# Side-chain replacements in a nanobody against a VapC family toxin

The nanobody covers a mostly helical patch, with adjoining loops, on a VapC family toxin from a type II toxin-antitoxin system of Alphaproteobacteria. All structures and binding changes described here come from computer predictions, without laboratory measurement.

Target: MMKAPLKGYLLDTVVLVWFINDDPKLSPTVARLIQNTDARVWVSAASAYELSFKYAKGLLPEAEPLVERFKQVKFVYQFEELAISTRAARLAATFERDNTTADPLRNMIAAQAMTEGLVLITVDDCEDLLGLEYLMVGQ

Starting nanobody: EVQLVESGGGLVQAGESLRLSCAASGSLSDAEMVGWYRQPPGKQREGVAAIYEGLGPQYAESVKGRFAISKANAKNTVYLQMNSLRPEDTAVYYCKVYVDGTSYWGQGTQVTVSS

Modelled complex:
């Protein structure tokens, strides 16, 4: 059997937070996908930075498990960490999206999915990002 | 600064082909991205095809198999071959190049596909 380019799923930051906190905005179908897939599930270094930054400022207390107990969360859910390559960073810089393109961390995560061949699970409509495979969630 | 001039648009019948050209005033060898976007009547601009450094050509689902983007570095030109055209492909087509940290856009060329 040819190993597909299914190197797994990459969670955007919002989806990761919803999943860890069992937030009903993440449908049970998607939550079960993340929890039970045989595919790898990745968490970006960009998410780790954003969550640590916001949590330290008191702007996102629900990030506590991901900041204070990430090693435990990673073990329980078998999440893998995804570093940001120079290639992904340079690609992210080429995106010219609407007002959401002012969020470089979201662009970075999308570019990581593109360069690594991952399926992005995201709250964003990414129709403008040609070559990105994604699953839009949260409405 | 890079100037982009699109050409090759026009009025064609459904099922016909057109080839768009985007001539750049500077080198495209180091461009991180070249691409084609379009703005259908009364709609927002949407991506059609792009070549990203290190990824090769990428296409909107609606044009896969019918359109082909290419870049001729020796001519500083980006092309869009559009085959099997449909009325819904009617739009102003824009070339975009991202190089040296800056996005450059052409002025657009009209493509009209009649049924």
């Amino acid at each position: 059997m040819m190993k597909a380019p299914l190197k797994g799923y990459l969670l955007d930051t919002v989806v990761l937070v919803w999943f860890i906190n069992d937030d009903p905005k993440l449908s049970p179908t998607v939550a079960r996908l993340i929890q039970n897939t045989d595919a790898r599930v990745w968490v970006s270094a960009a998410s780790a930075y954003e969550l640590s930054f916001k949590y330290a400022k008191g702007l996102l207390p629900e990030a506590e498990p991901l900041v204070e107990r990430f090693k435990q969360v990673k073990f329980v859910y078998q999440f893998e960490e995804l570093a940001i390559s120079t290639r992904a960073a340079r690609l992210a810089a080429t995106f010219e999206r609407d007002n959401t393109t002012a969020d470089p961390l979201r662009n970075m995560i999308a570019a990581q999915a593109m360069t690594e061949g991952l399926v992005l699970i995201t709250v964003d409509d990414c129709e403008d990002l040609l070559g990105l495979e994604y699953l839009m969630v949260g409405q | 600064e890079v100037q982009l001039v699109e050409s090759g648009g026009g009025l064609v019948q459904a099922g016909e082909s057109l080839r768009l050209s985007c001539a750049a005033s500077g080198s495209l060898s180091d461009a991180e991205m070249v691409g084609w976007y379009r703005q259908p009547p009364g709609k927002q601009r949407e991506g059609v095809a792009a070549i990203y450094e290190g990824l090769g050509p990428q296409y909107a689902e609606s044009v896969k198999g019918r359109f082909a983007i290419s870049k001729a570095n020796a001519k500083n030109t980006v092309y869009l071959q559009m085959n099997s055209l449909r009325p819904e492909d009617t739009a102003v087509y824009y070339c975009k190049v991202y190089v040296d940290g800056t996005s450059y856009w052409g002025q657009g060329t009209q493509v009209t596909v009649s049924s």

Numbering is sequential along each chain, with no antibody scheme applied. The patch runs from target R87 and R90, across the largely nonpolar L91, A93, T94, M114 and T115, to loops bearing F95, E96, L130 and G131. Each candidate makes replacements in the running best, initially the starting nanobody, and is compared with it.

1. Q58I/Y98F is predicted to diminish binding sharply and is dropped. In the running best, binder Q58 rests against target L130 and G131, while binder Y98 lies on target A93 and T94 and hydrogen-bonds to the A93 backbone. Both replacements remove polar groups, but no reliable pose emerges to show which matters.

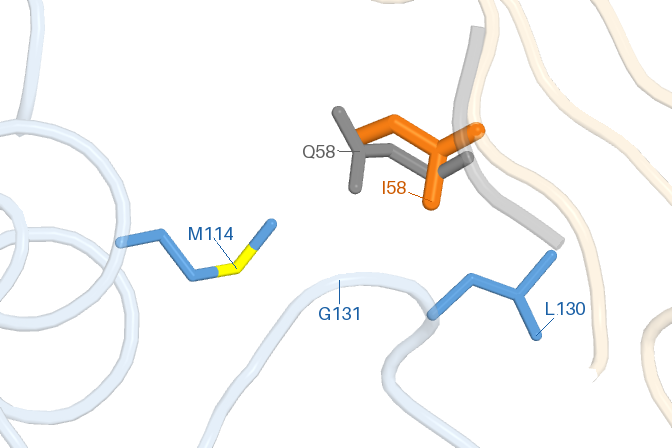
Q58I near target M114, L130 and G131, with the old side chain gray, the new one orange and target residues blue. Dashes in these pictures mark polar contacts in a single prediction; the text goes by what most predictions agree on, which may be fewer bonds.

2. Y52V/L55V underperforms badly in silico and is discarded. Binder Y52 covers target L91 and M114, and binder L55 also meets M114. The candidate cannot be placed with confidence; shortening both side chains may leave this hydrophobic surface poorly covered.

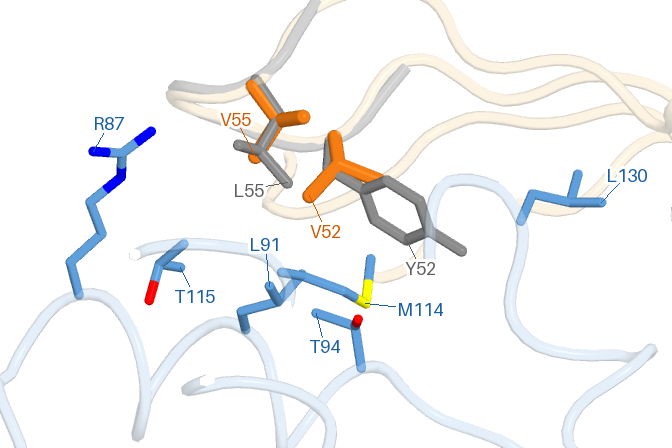
Y52V/L55V laid onto the earlier pose, near target L91, M114 and T115.

3. With K96Y/Y98L, predicted affinity falls steeply, and the running best stands. Binder K96 forms a salt bridge with target E96 and a hydrogen bond to the target T94 backbone. Tyrosine lacks its charge, and leucine lacks the hydroxyl of binder Y98. Either loss could explain the uncertain pose.

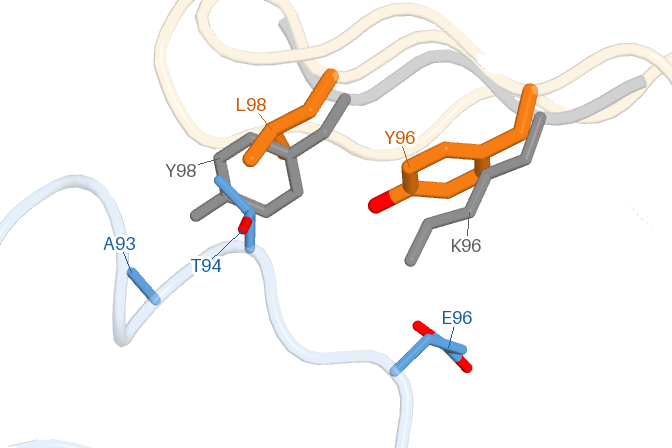
K96Y/Y98L beside target A93, T94 and E96.

4. L55V/S103D is far inferior by the score and is set aside. Binder L55 contacts target M114, and binder S103 hydrogen-bonds to target E96. No dependable pose results, but an aspartate facing that glutamate would plausibly be repelled.

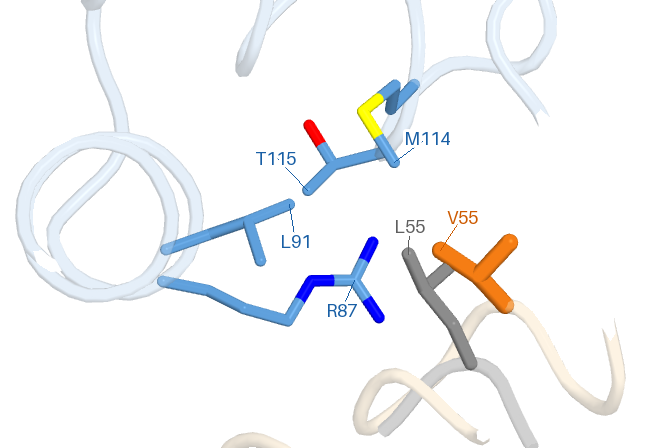
L55V near target L91, M114 and T115.

5. For Y59M/Y98R, predicted affinity falls a long way, so neither replacement is kept. Binder Y59 only grazes target L130, whereas binder Y98 lays its ring on target A93 and T94. A flexible, charged arginine may substitute poorly there, although the model finds no convincing arrangement to inspect.

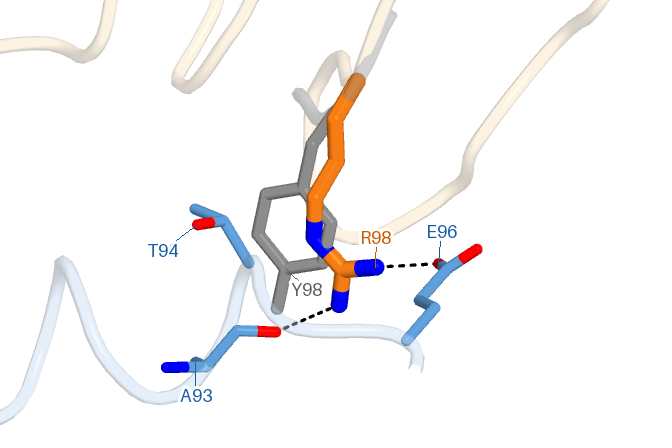
Y98R beside target A93, T94 and E96.

6. E32D/M33E is predicted to boost binding and becomes the running best. Binder D32 retains the salt bridge to target R90, and binder E33 sits on target T94 as methionine did, while binder E53 loses its bridge to R90. These contacts do not explain the gain, though added negative charge may suit the arginine-bearing helix.

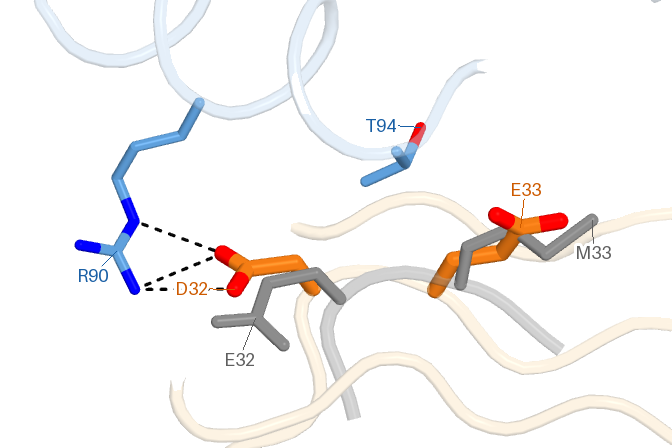
E32D/M33E beside target R90 and T94.

7. L55R/Y59T underperforms by a wide margin in silico and is not retained. Binder L55 now only brushes target L91, M114 and T115, and binder Y59 skims target L130 and G131. The new pose is unreliable; a long, charged side chain may fit poorly against the largely nonpolar surface facing binder position 55.

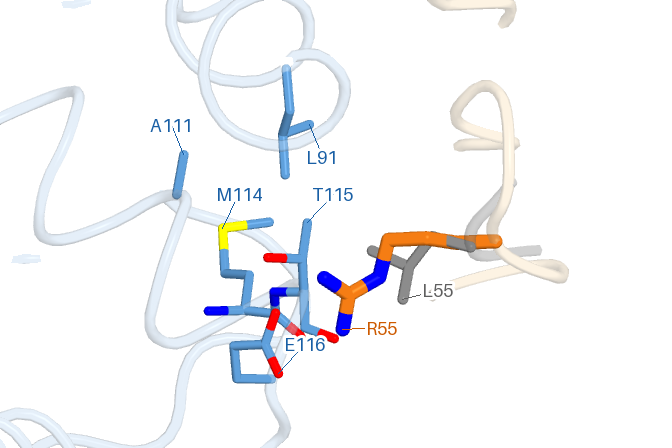
L55R laid onto the earlier pose, near target L91, M114 and T115.

8. G54A is superior by the score and is carried forward. Binder A54 keeps the backbone hydrogen bond to target R87 and adds packing against target L91, while neighbouring binder L55 settles onto target L91 and T115. The added methyl group appears to fill a small gap and seat CDR2 more closely.

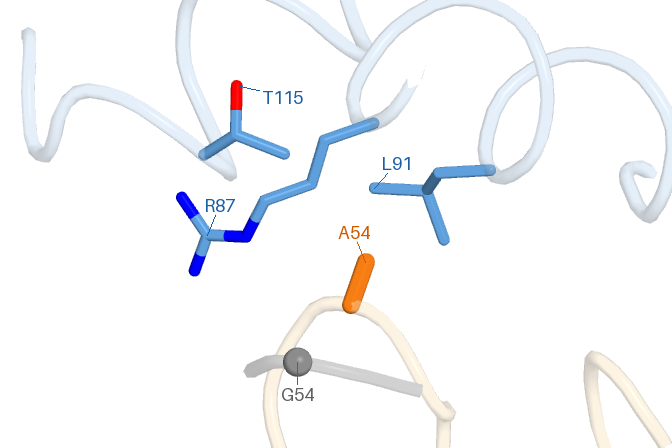
G54A near target R87, L91 and T115.

9. A50V/Y52V is predicted to diminish binding greatly and is dropped. Binder A50 hardly reaches target L130, while binder Y52 lies against target L91. As in candidate 2, no trustworthy pose emerges. The shared Y52V suggests that valine is too short here, though it is never tested alone.

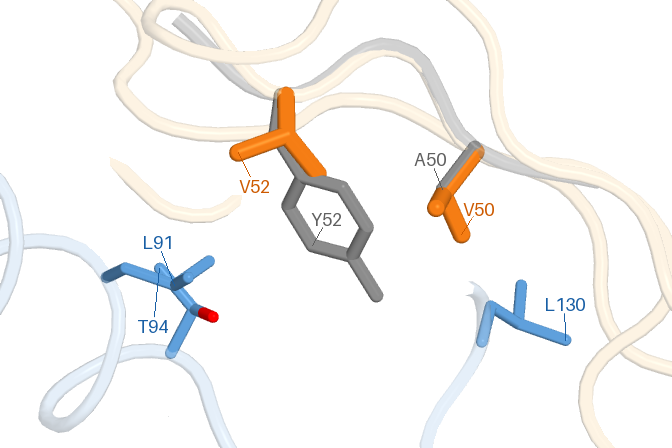
A50V/Y52V laid onto the earlier pose, near target L91, T94 and L130.

10. With E33L/S103K, predicted affinity falls markedly, leaving the running best unchanged. Binder L33 still meets target T94. Binder K103 exchanges serine's hydrogen bond to target E96 for one to the F95 backbone and contact with T94, without forming a salt bridge. Binder Y52 gains target M114, but binder Y98 loses its bond to the target A93 backbone. Lost hydrogen bonds or the lost acid at binder position 33 could be responsible.

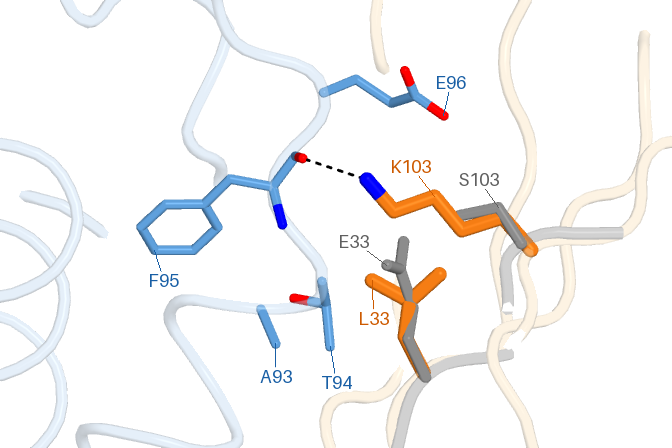
E33L/S103K beside target A93, T94, F95 and E96.

11. Y59V is about level by the score and is not adopted. Tyrosine and valine alike make only marginal contact with target L130, so this ring seems to contribute little.

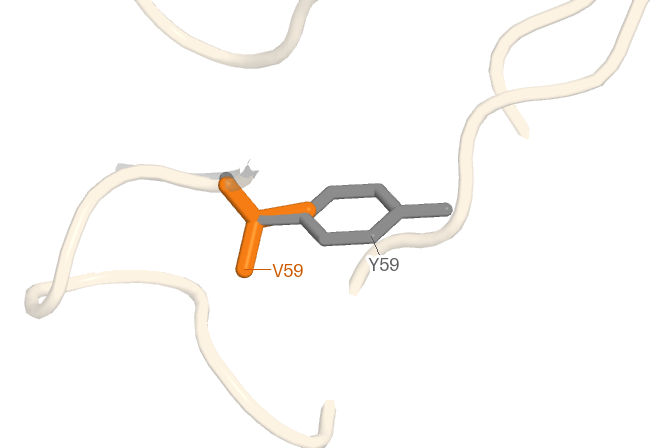
Y59V, with no target residue close enough to be drawn.

12. L55V/S103R outperforms in silico and becomes the running best. Binder V55 preserves leucine's contacts with target L91, M114 and T115. Where serine offered a hydrogen bond, binder R103 lies along target E96, forms a salt bridge with it and bonds to the target A93 and F95 backbones. Binder Y37 also reaches target E96, while binder Y98 gives up its hydrogen bond to target A93. The contacts point to arginine, whose broad guanidinium group can serve several acceptors, but the replacements are not separated.

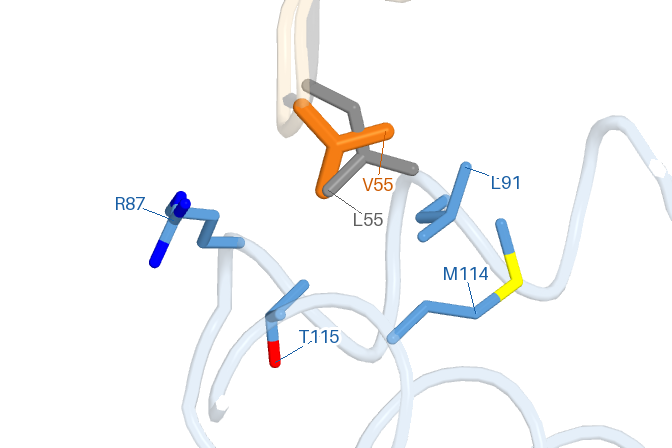
L55V near target R87, L91, M114 and T115.

13. R103T is predicted to diminish binding and is discarded. Threonine hydrogen-bonds to target E96 but loses the salt bridge and the bonds to the target A93 and F95 backbones; binder Y37 also leaves target E96. This single replacement supports a role for arginine's reach and charge.

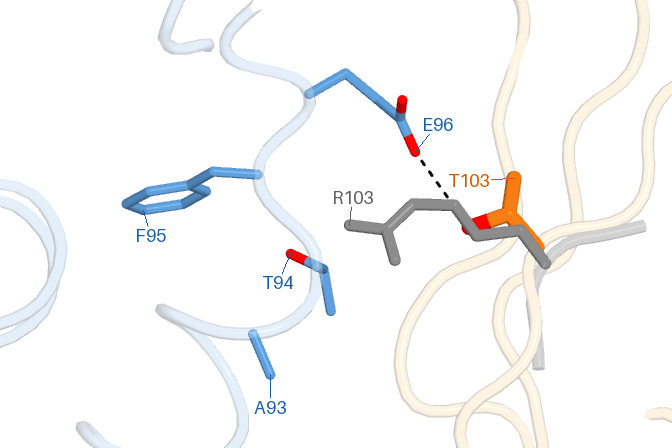
R103T beside target A93, F95 and E96.

14. A54P/Y98F is inferior by the score and is not kept. Binder P54 contacts target R87, L91 and T115 but loses the backbone hydrogen bond to R87, and binder V55 parts from target M114. Binder F98 covers target A93 and T94 as tyrosine did. Proline's rigid backbone, which lacks an amide hydrogen, is a plausible but unisolated cause.

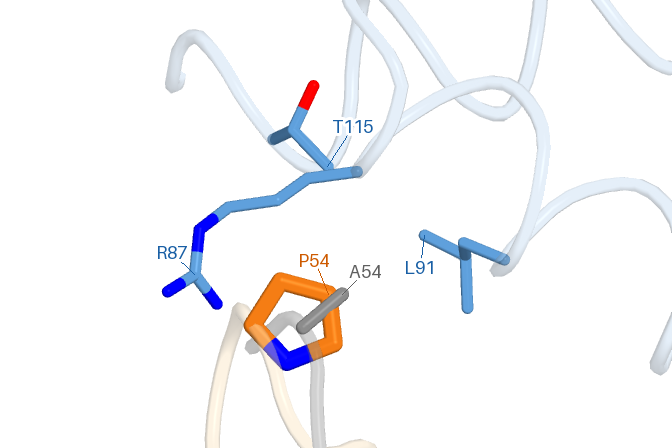
A54P near target R87, L91 and T115.

15. E33Y/A54L underperforms heavily in silico and is dropped. Binder E33 rests on target T94, and binder A54 fits against target L91 while bonding to R87. Both replacements add bulk, which may crowd the helix, though the pose is too uncertain to confirm this.

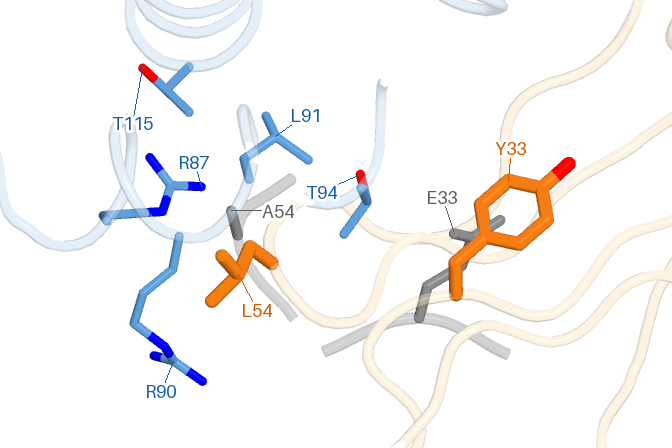
E33Y/A54L near target R87, R90, L91 and T94.

16. With E33M/R103T, predicted affinity falls sharply, and the running best holds. Binder M33 keeps contact with target T94. Binder T103 merely touches target E96, without arginine's polar bonds, and binder Y37 and K96 no longer pack against it. The drop exceeds that for R103T alone, suggesting that glutamate is preferable to methionine at binder position 33.

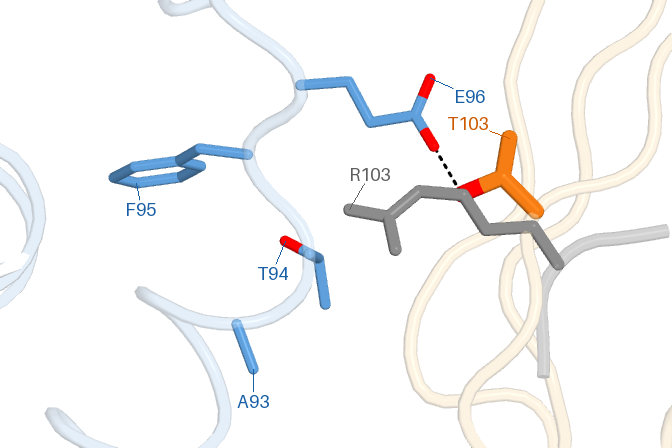
R103T beside target A93, T94, F95 and E96.

The best design overall is candidate 12, carrying E32D/M33E/G54A/L55V/S103R. It is far superior to the start by the score, and its interface is modelled with confidence.

Final nanobody: EVQLVESGGGLVQAGESLRLSCAASGSLSDADEVGWYRQPPGKQREGVAAIYEAVGPQYAESVKGRFAISKANAKNTVYLQMNSLRPEDTAVYYCKVYVDGTRYWGQGTQVTVSS

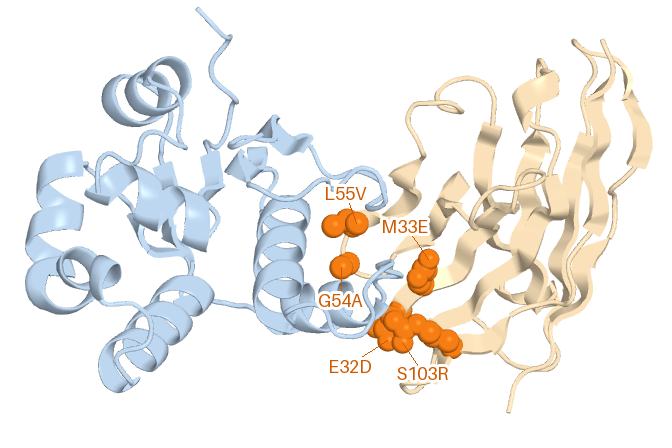
The final complex, with the target pale blue, the binder pale orange and side chains that differ from the start as orange spheres.

Against this target, the predictions favor acidic CDR1 residues, with binder D32 pairing with target R90 and binder E33 resting on target T94. Over target L91, M114 and T115, they favor binder Y52, a small alanine at 54 that preserves the backbone bond to target R87, and valine or leucine at 55. Around target E96, they favor positive charge from binder K96 and R103, which also bond to the nearby target backbone, with framework Y37 and W105 packing alongside. Binder Y98 covers target A93 and T94, and binder Q58 covers target L130 and G131, while binder position 59 appears to matter little.

The predictions disfavor threonine in place of binder R103. On the less certain evidence of paired replacements, they also argue against an acid at binder position 103, hydrophobic residues at 33, valine at 52, proline or bulk at 54, arginine at 55, and giving up K96 or Y98.